The target is a DUF3244 domain-containing protein from Bacteroidales.

Target sequence, whose residues are written without a prefix: MKKNKGERPRMPAMITVDCWYGNGELSIEFRDPEGECDITVTDTATGFTVTDTFDSTLPYTIYIGTPQSATITLSTEEGNTYYGEIH

Starting antibody Fv, with heavy (H:) and light (L:) chains each numbered sequentially: VH: EVQLVESGGDLVKPGGSLKLSCAASGFTFSKHAMSWVRQTPDKRLEWVATIFPNSDVTYYPDTVKGRFTISRDNAKNTLYLQMSSLKSEDTAMYYCTRTQQLGEGMIEAIDYWGQGTSVTVSS VL: NIMMTQSPSSLAVSAGEKVTMNCKSSQSLFFRQFKINYLAWYQQKPGQSPKLLIYWGSTRYSGVPDRFTGSGSGTDFTLTISSVQTEDLAVYYCHQNKKSPGITFGGGTKLEIK

Every structure and binding outcome described here is a computed prediction, not a measurement.

## Step 1

What does L:I36→Q/L:K99→R do to the starting design?

It brings a predicted gain and becomes the incumbent. In CDR-L3, L:R99 keeps lysine's salt bridge to D52 and also packs against that residue, while nearby L:K98 gains a salt bridge to E36. Position L:36 in CDR-L1 has no steady contact before or after. Arginine looks the likelier contributor, but neither change is tested alone.

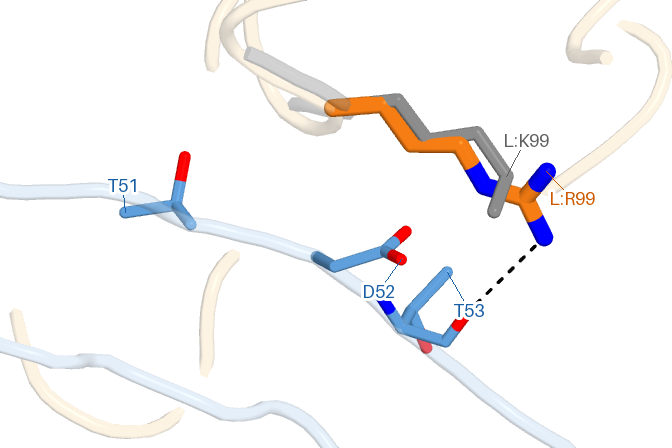
L:K99→R, with the old side chain gray, the new one orange, and target residues T51, D52 and T53 blue. Here and below, any dashes link polar atoms that lie close in one sampled model; some don't hold up in repeat predictions, and the text doesn't count them.

## Step 2

How does the aromatic pair H:Y59→F/L:F31→Y fare?

It ranks lower than the incumbent. In CDR-L1, L:Y31 adds hydrogen bonds to I39 and T40. In CDR-H2, H:F59 gains contact with I64 but, lacking a hydroxyl, loses the hydrogen bond to the Y63 backbone. The H:D56 bond to T66 and the L:K98 bridge to E36 also go, and these losses may outweigh the additions.

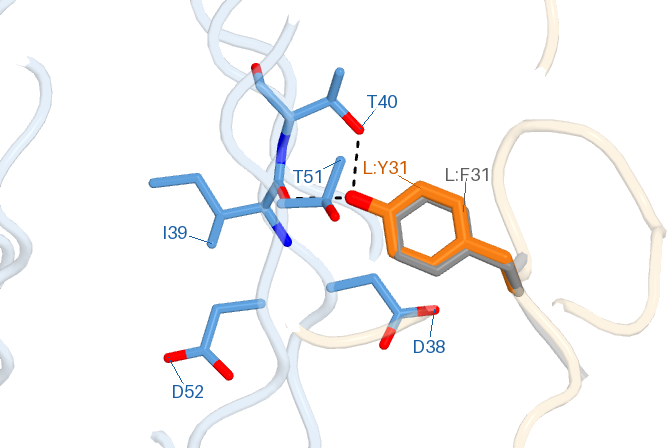
L:F31→Y beside target residues D38, I39, T40 and T51.

## Step 3

What follows from L:Q33→L in CDR-L1?

A large predicted loss follows. Glutamine hydrogen-bonds to T40 and rests against T73; with leucine, the antibody cannot be placed reliably on the target. Leucine is similar in size but has no polar tip, which suggests that the hydrogen bond matters.

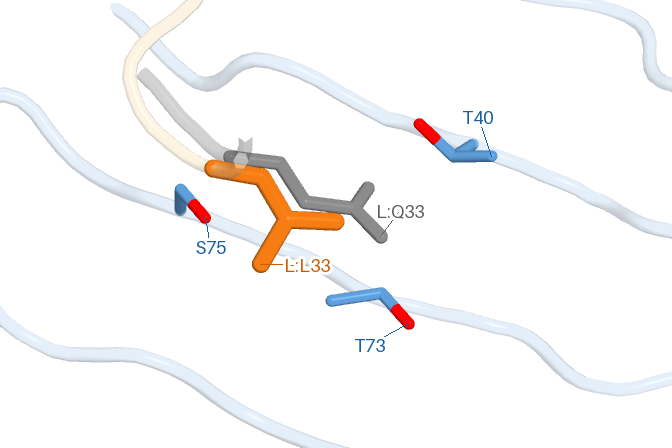
L:Q33→L with target residues T40, T73 and S75.

## Step 4

Where does H:Q101→L/L:K98→M rank?

Far lower, and its binding geometry is uncertain. In the incumbent, L:K98 pairs with both E36 and D38, whereas H:Q101 in CDR-H3 only grazes F48 and T49. Methionine offers roughly lysine's length without its charge, a plausible cause, though the heavy-chain change may contribute.

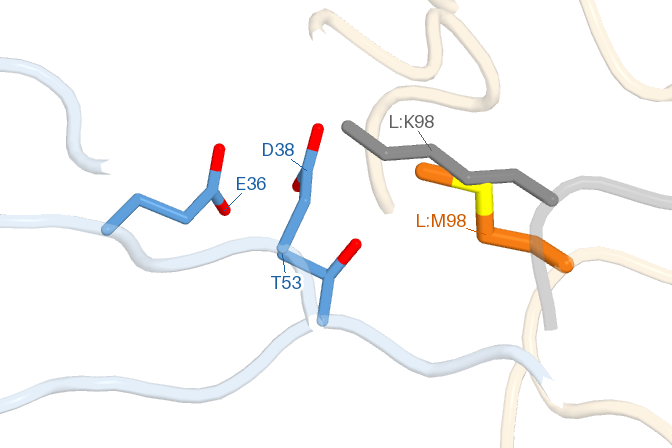
L:K98→M near target residues E36, D38 and T53.

## Step 5

Does L:S100→I in CDR-L3 help or hurt?

It ranks higher and is carried forward. The backbone-to-backbone hydrogen bond with T51 survives, and the branched hydrophobic side chain now meets V50. L:F31 and L:F34 also settle against T40. Extra nonpolar packing around a preserved hydrogen bond probably explains the gain.

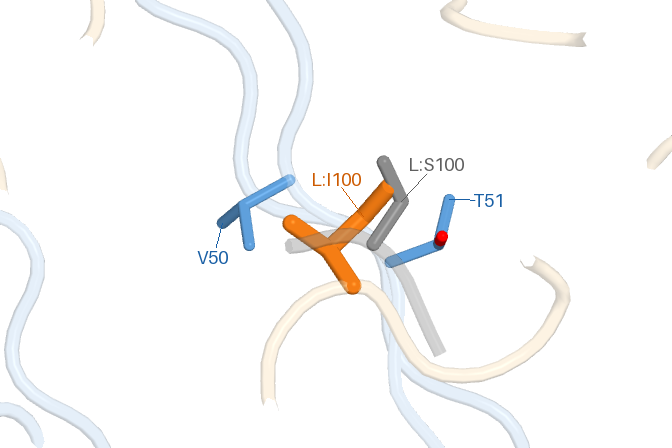
L:S100→I beside target residues V50 and T51.

## Step 6

What is the effect of H:I107→P in CDR-H3?

The result is a predicted loss. Proline lies against T49 and T51, where isoleucine has no lasting contact, but H:M106 loses its packing with T49, L:F31 with T40, and L:R32 with E77. Proline's rigid backbone may reshape the loop at the expense of the wider fit.

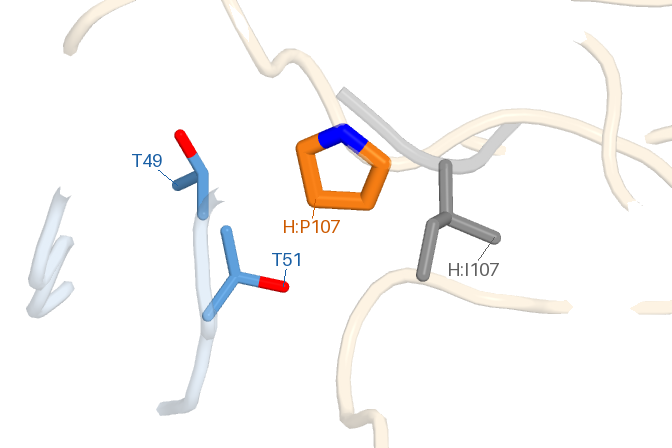
H:I107→P with target residues T49 and T51.

## Step 7

How does L:F31→M/L:R99→D compare with the incumbent?

It ranks far lower, yielding no dependable model of the complex. The changes remove an aromatic ring lying over D38, T40 and T51, and turn the positive partner of D52 into another acid. Charge repulsion is a reasonable explanation, but its share cannot be separated from that of the ring.

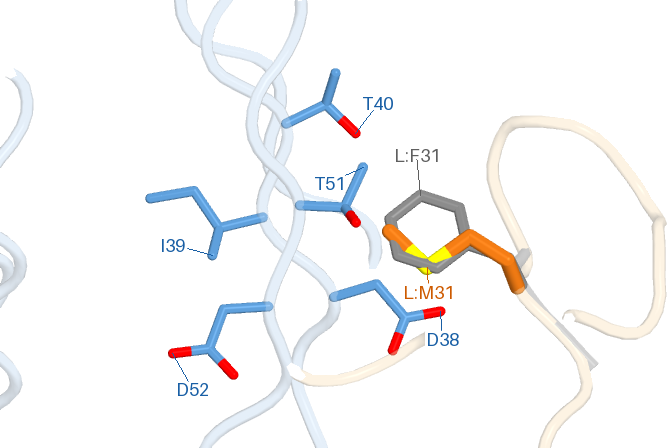
L:F31→M among target residues D38, T40 and T51.

## Step 8

What happens with L:P101→R in CDR-L3?

A large predicted gain makes this the new incumbent. Proline only brushes V50, T51, D52 and I62. Arginine forms a salt bridge with D52, hydrogen-bonds to the T61 backbone and lies against I62; its reach and charge seem to suit this site.

Around it, L:I100 gains packing and a backbone hydrogen bond with D52, and H:Y59 meets I62. The gain comes even though H:F52 leaves F48 and H:D56 loses its bond to T66 and a backbone bond with Y63.

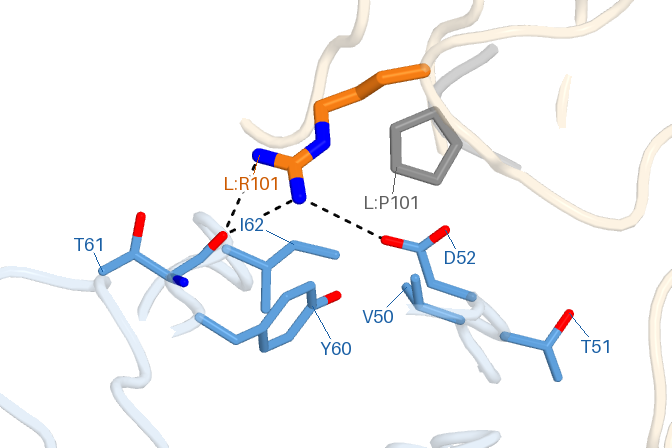
L:P101→R with target residues D52, T61 and I62.

## Step 9

What comes of H:P53→L/L:R32→H?

The predicted loss is large. In CDR-L1, L:R32 forms salt bridges with E36 and D38 and stretches along S75, T76 and E77. Histidine, shorter and mostly neutral, keeps only the backbone hydrogen bond to D38. In CDR-H2, leucine gives up proline's contact with F48, so both changes may cost something.

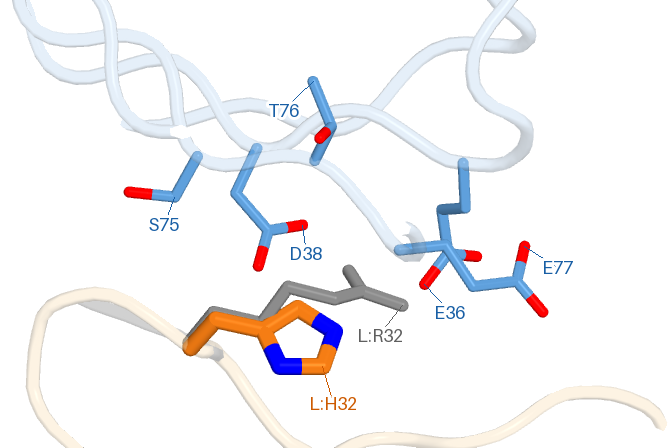
L:R32→H near target residues E36, D38 and S75 to E77.

## Step 10

How does the design respond to H:Y59→W/L:K98→T?

It falls far in the ranking, with no trustworthy bound arrangement. Tryptophan lacks the hydroxyl that tyrosine offers the Y63 backbone, and short, neutral threonine cannot reproduce lysine's bridges to E36 and D38. Either could be responsible.

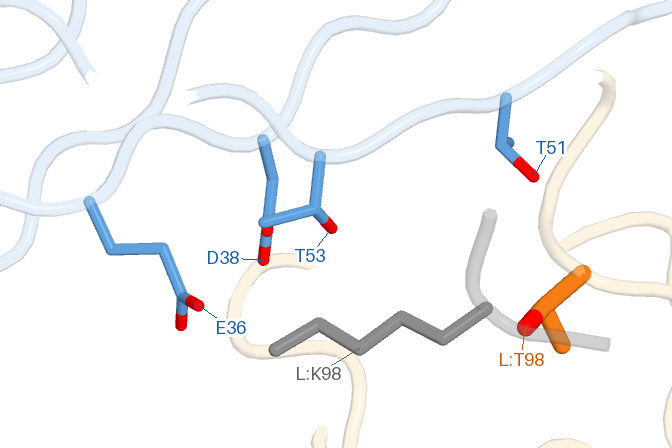
L:K98→T beside target residues E36, D38, T51 and T53.

## Step 11

What does L:R32→Q do on its own?

It ranks lower. The backbone hydrogen bond to D38 remains, but both salt bridges and the packing along S75 to E77 disappear. A new hydrogen bond from L:Y38 to T51 does not compensate. Polarity alone appears unable to replace arginine's charge and reach.

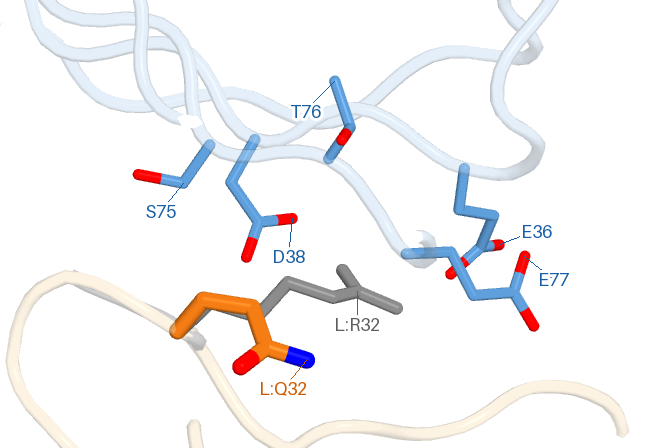
L:R32→Q with target residues E36, D38 and S75 to E77.

## Step 12

Where does L:Y38→A in CDR-L1 leave the design?

It leaves a predicted loss. Tyrosine makes only glancing contact with T51, and alanine has no steady contact. Meanwhile, the backbone hydrogen bond of L:I100 shifts from D52 to T51. Direct contacts explain little here; the ring may support the neighbouring loop.

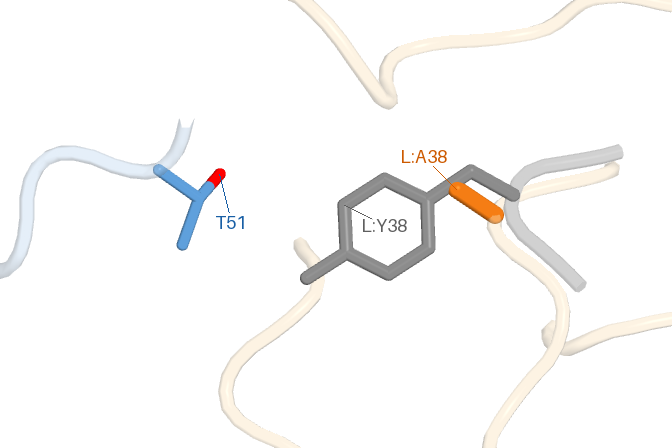
L:Y38→A near target residue T51.

## Step 13

Is H:F52→L in CDR-H2 better or worse?

This variant ranks lower. Leucine keeps the contact with V50 and adds F48, and further packing appears elsewhere at F48 and T40, although L:I100 loses its backbone bond to D52. The contacts do not clearly explain the result: touching more residues need not mean fitting better.

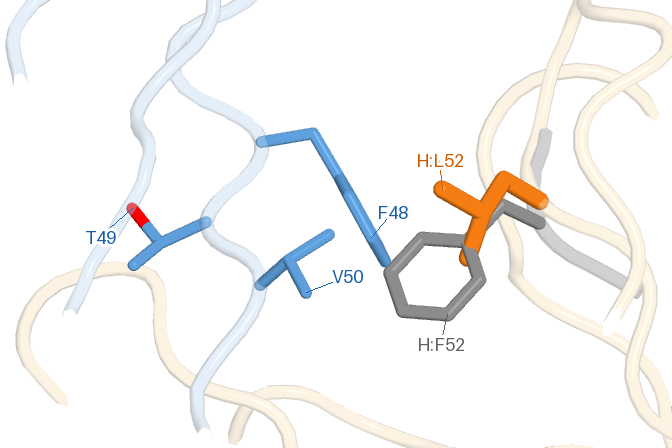
H:F52→L beside target residues F48, T49 and V50.

## Step 14

What results from L:R32→G?

The design suffers a large predicted loss. Glycine scarcely reaches D38, and the salt bridges, packing and backbone hydrogen bond all go. New bonds from L:Q33 to the D38 and T73 backbones do not rescue it. Glycine's flexibility may loosen the loop, which would explain a steeper drop than with glutamine.

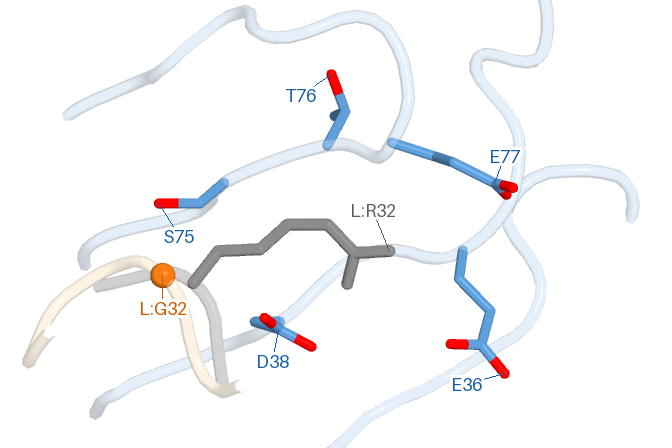
L:R32→G among target residues E36, D38 and S75 to E77.

## Step 15

How does L:Y38→T/L:K98→E turn out?

It ranks far below the incumbent, and no binding mode is predicted with confidence. Glutamate puts a negative charge where lysine pairs with E36 and D38, so repulsion is likely. Losing the L:Y38 ring, already costly in step 12, may add to the damage.

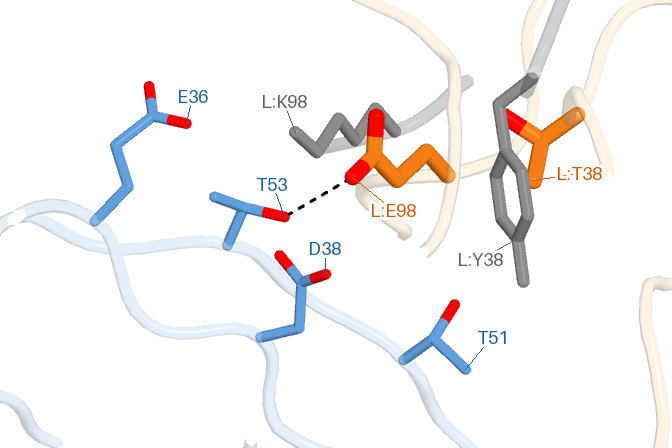
L:Y38→T/L:K98→E with target residues E36, D38, T51 and T53.

## Step 16

What about H:Q101→T/L:R32→L?

The pair gives a predicted loss. Leucine keeps the backbone bond to D38 and the packing against S75 and T76, but cannot form salt bridges. Threonine drops a faint contact with T49. The missing charge is the likelier cause, consistent with step 11.

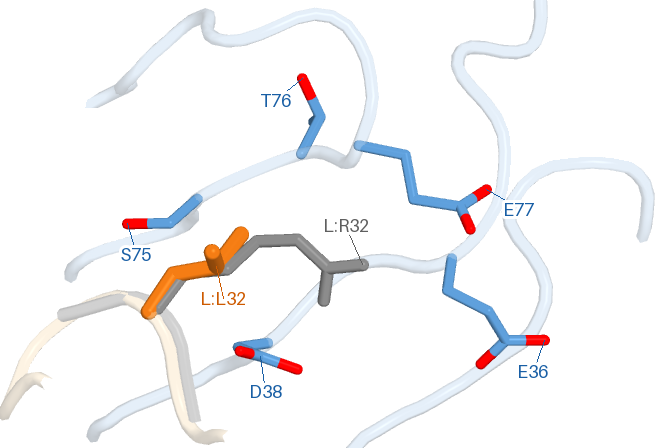
L:R32→L near target residues E36, D38, S75 and T76.

## Step 17

Which way does H:K31→P/L:R32→Q move the ranking?

It moves lower. Position H:31 in CDR-H1 skims F48 with either side chain, while L:Q32 again retains only the backbone bond to D38. Since L:R32→Q alone gives a comparable loss, proline shows no clear effect of its own.

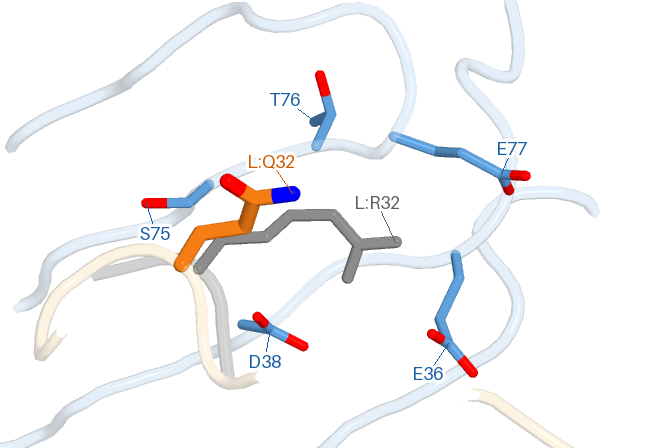
L:R32→Q beside target residues E36, D38 and S75 to E77.

## Step 18

How does H:L102→F in CDR-H3 fare?

It ranks about level, and the incumbent stays. Leucine has only marginal contact with G47, and phenylalanine finds no steady partner. This position seems to contribute little with either side chain.

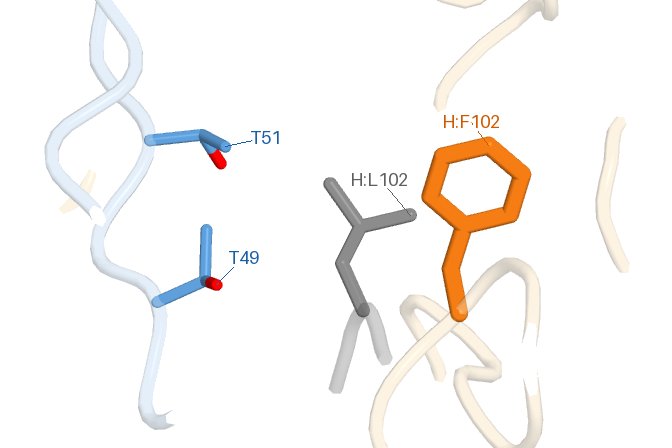
H:L102→F with target residues T49 and T51.

## What the predictions favor

The best design is the incumbent from step 8. It carries L:I36→Q/L:K99→R/L:S100→I/L:P101→R and ranks far higher than the start, with a confidently predicted interface.

Final sequence: VH: EVQLVESGGDLVKPGGSLKLSCAASGFTFSKHAMSWVRQTPDKRLEWVATIFPNSDVTYYPDTVKGRFTISRDNAKNTLYLQMSSLKSEDTAMYYCTRTQQLGEGMIEAIDYWGQGTSVTVSS VL: NIMMTQSPSSLAVSAGEKVTMNCKSSQSLFFRQFKQNYLAWYQQKPGQSPKLLIYWGSTRYSGVPDRFTGSGSGTDFTLTISSVQTEDLAVYYCHQNKRIRGITFGGGTKLEIK

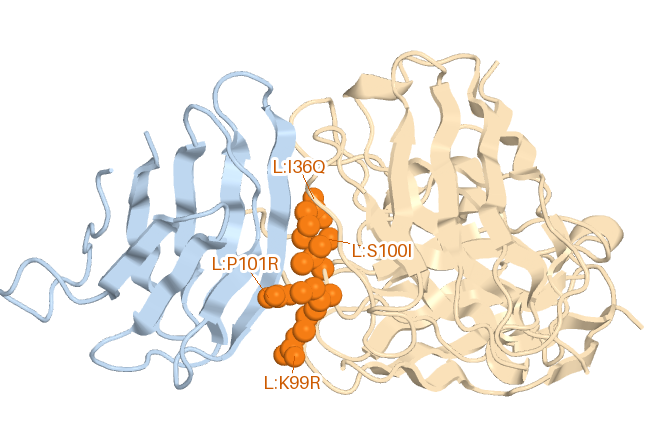
The whole final complex, with the target pale blue, the binder pale orange and side chains that differ from the start as orange spheres.

The predictions favor long, positively charged light-chain side chains facing the acids on the target's strands: L:R32 and L:K98 at E36 and D38, and L:R101 at D52. Single changes support both arginines, while the evidence for L:K98 comes only from paired changes. They also favor a hydrogen-bonding side chain at L:33 facing T40, a branched hydrophobic one at L:100, and aromatic rings at L:38 and H:52. L:F31, H:P53 and H:Y59 add modelled packing and seem worth keeping, though none is tested alone.

The changes to avoid, on these predictions, are neutral or acidic replacements for the basic residues, glycine at L:32, leucine at L:33 and proline at H:107. Added packing is favored where it accompanies the salt bridges and hydrogen bonds, and appears to be a poor substitute for them.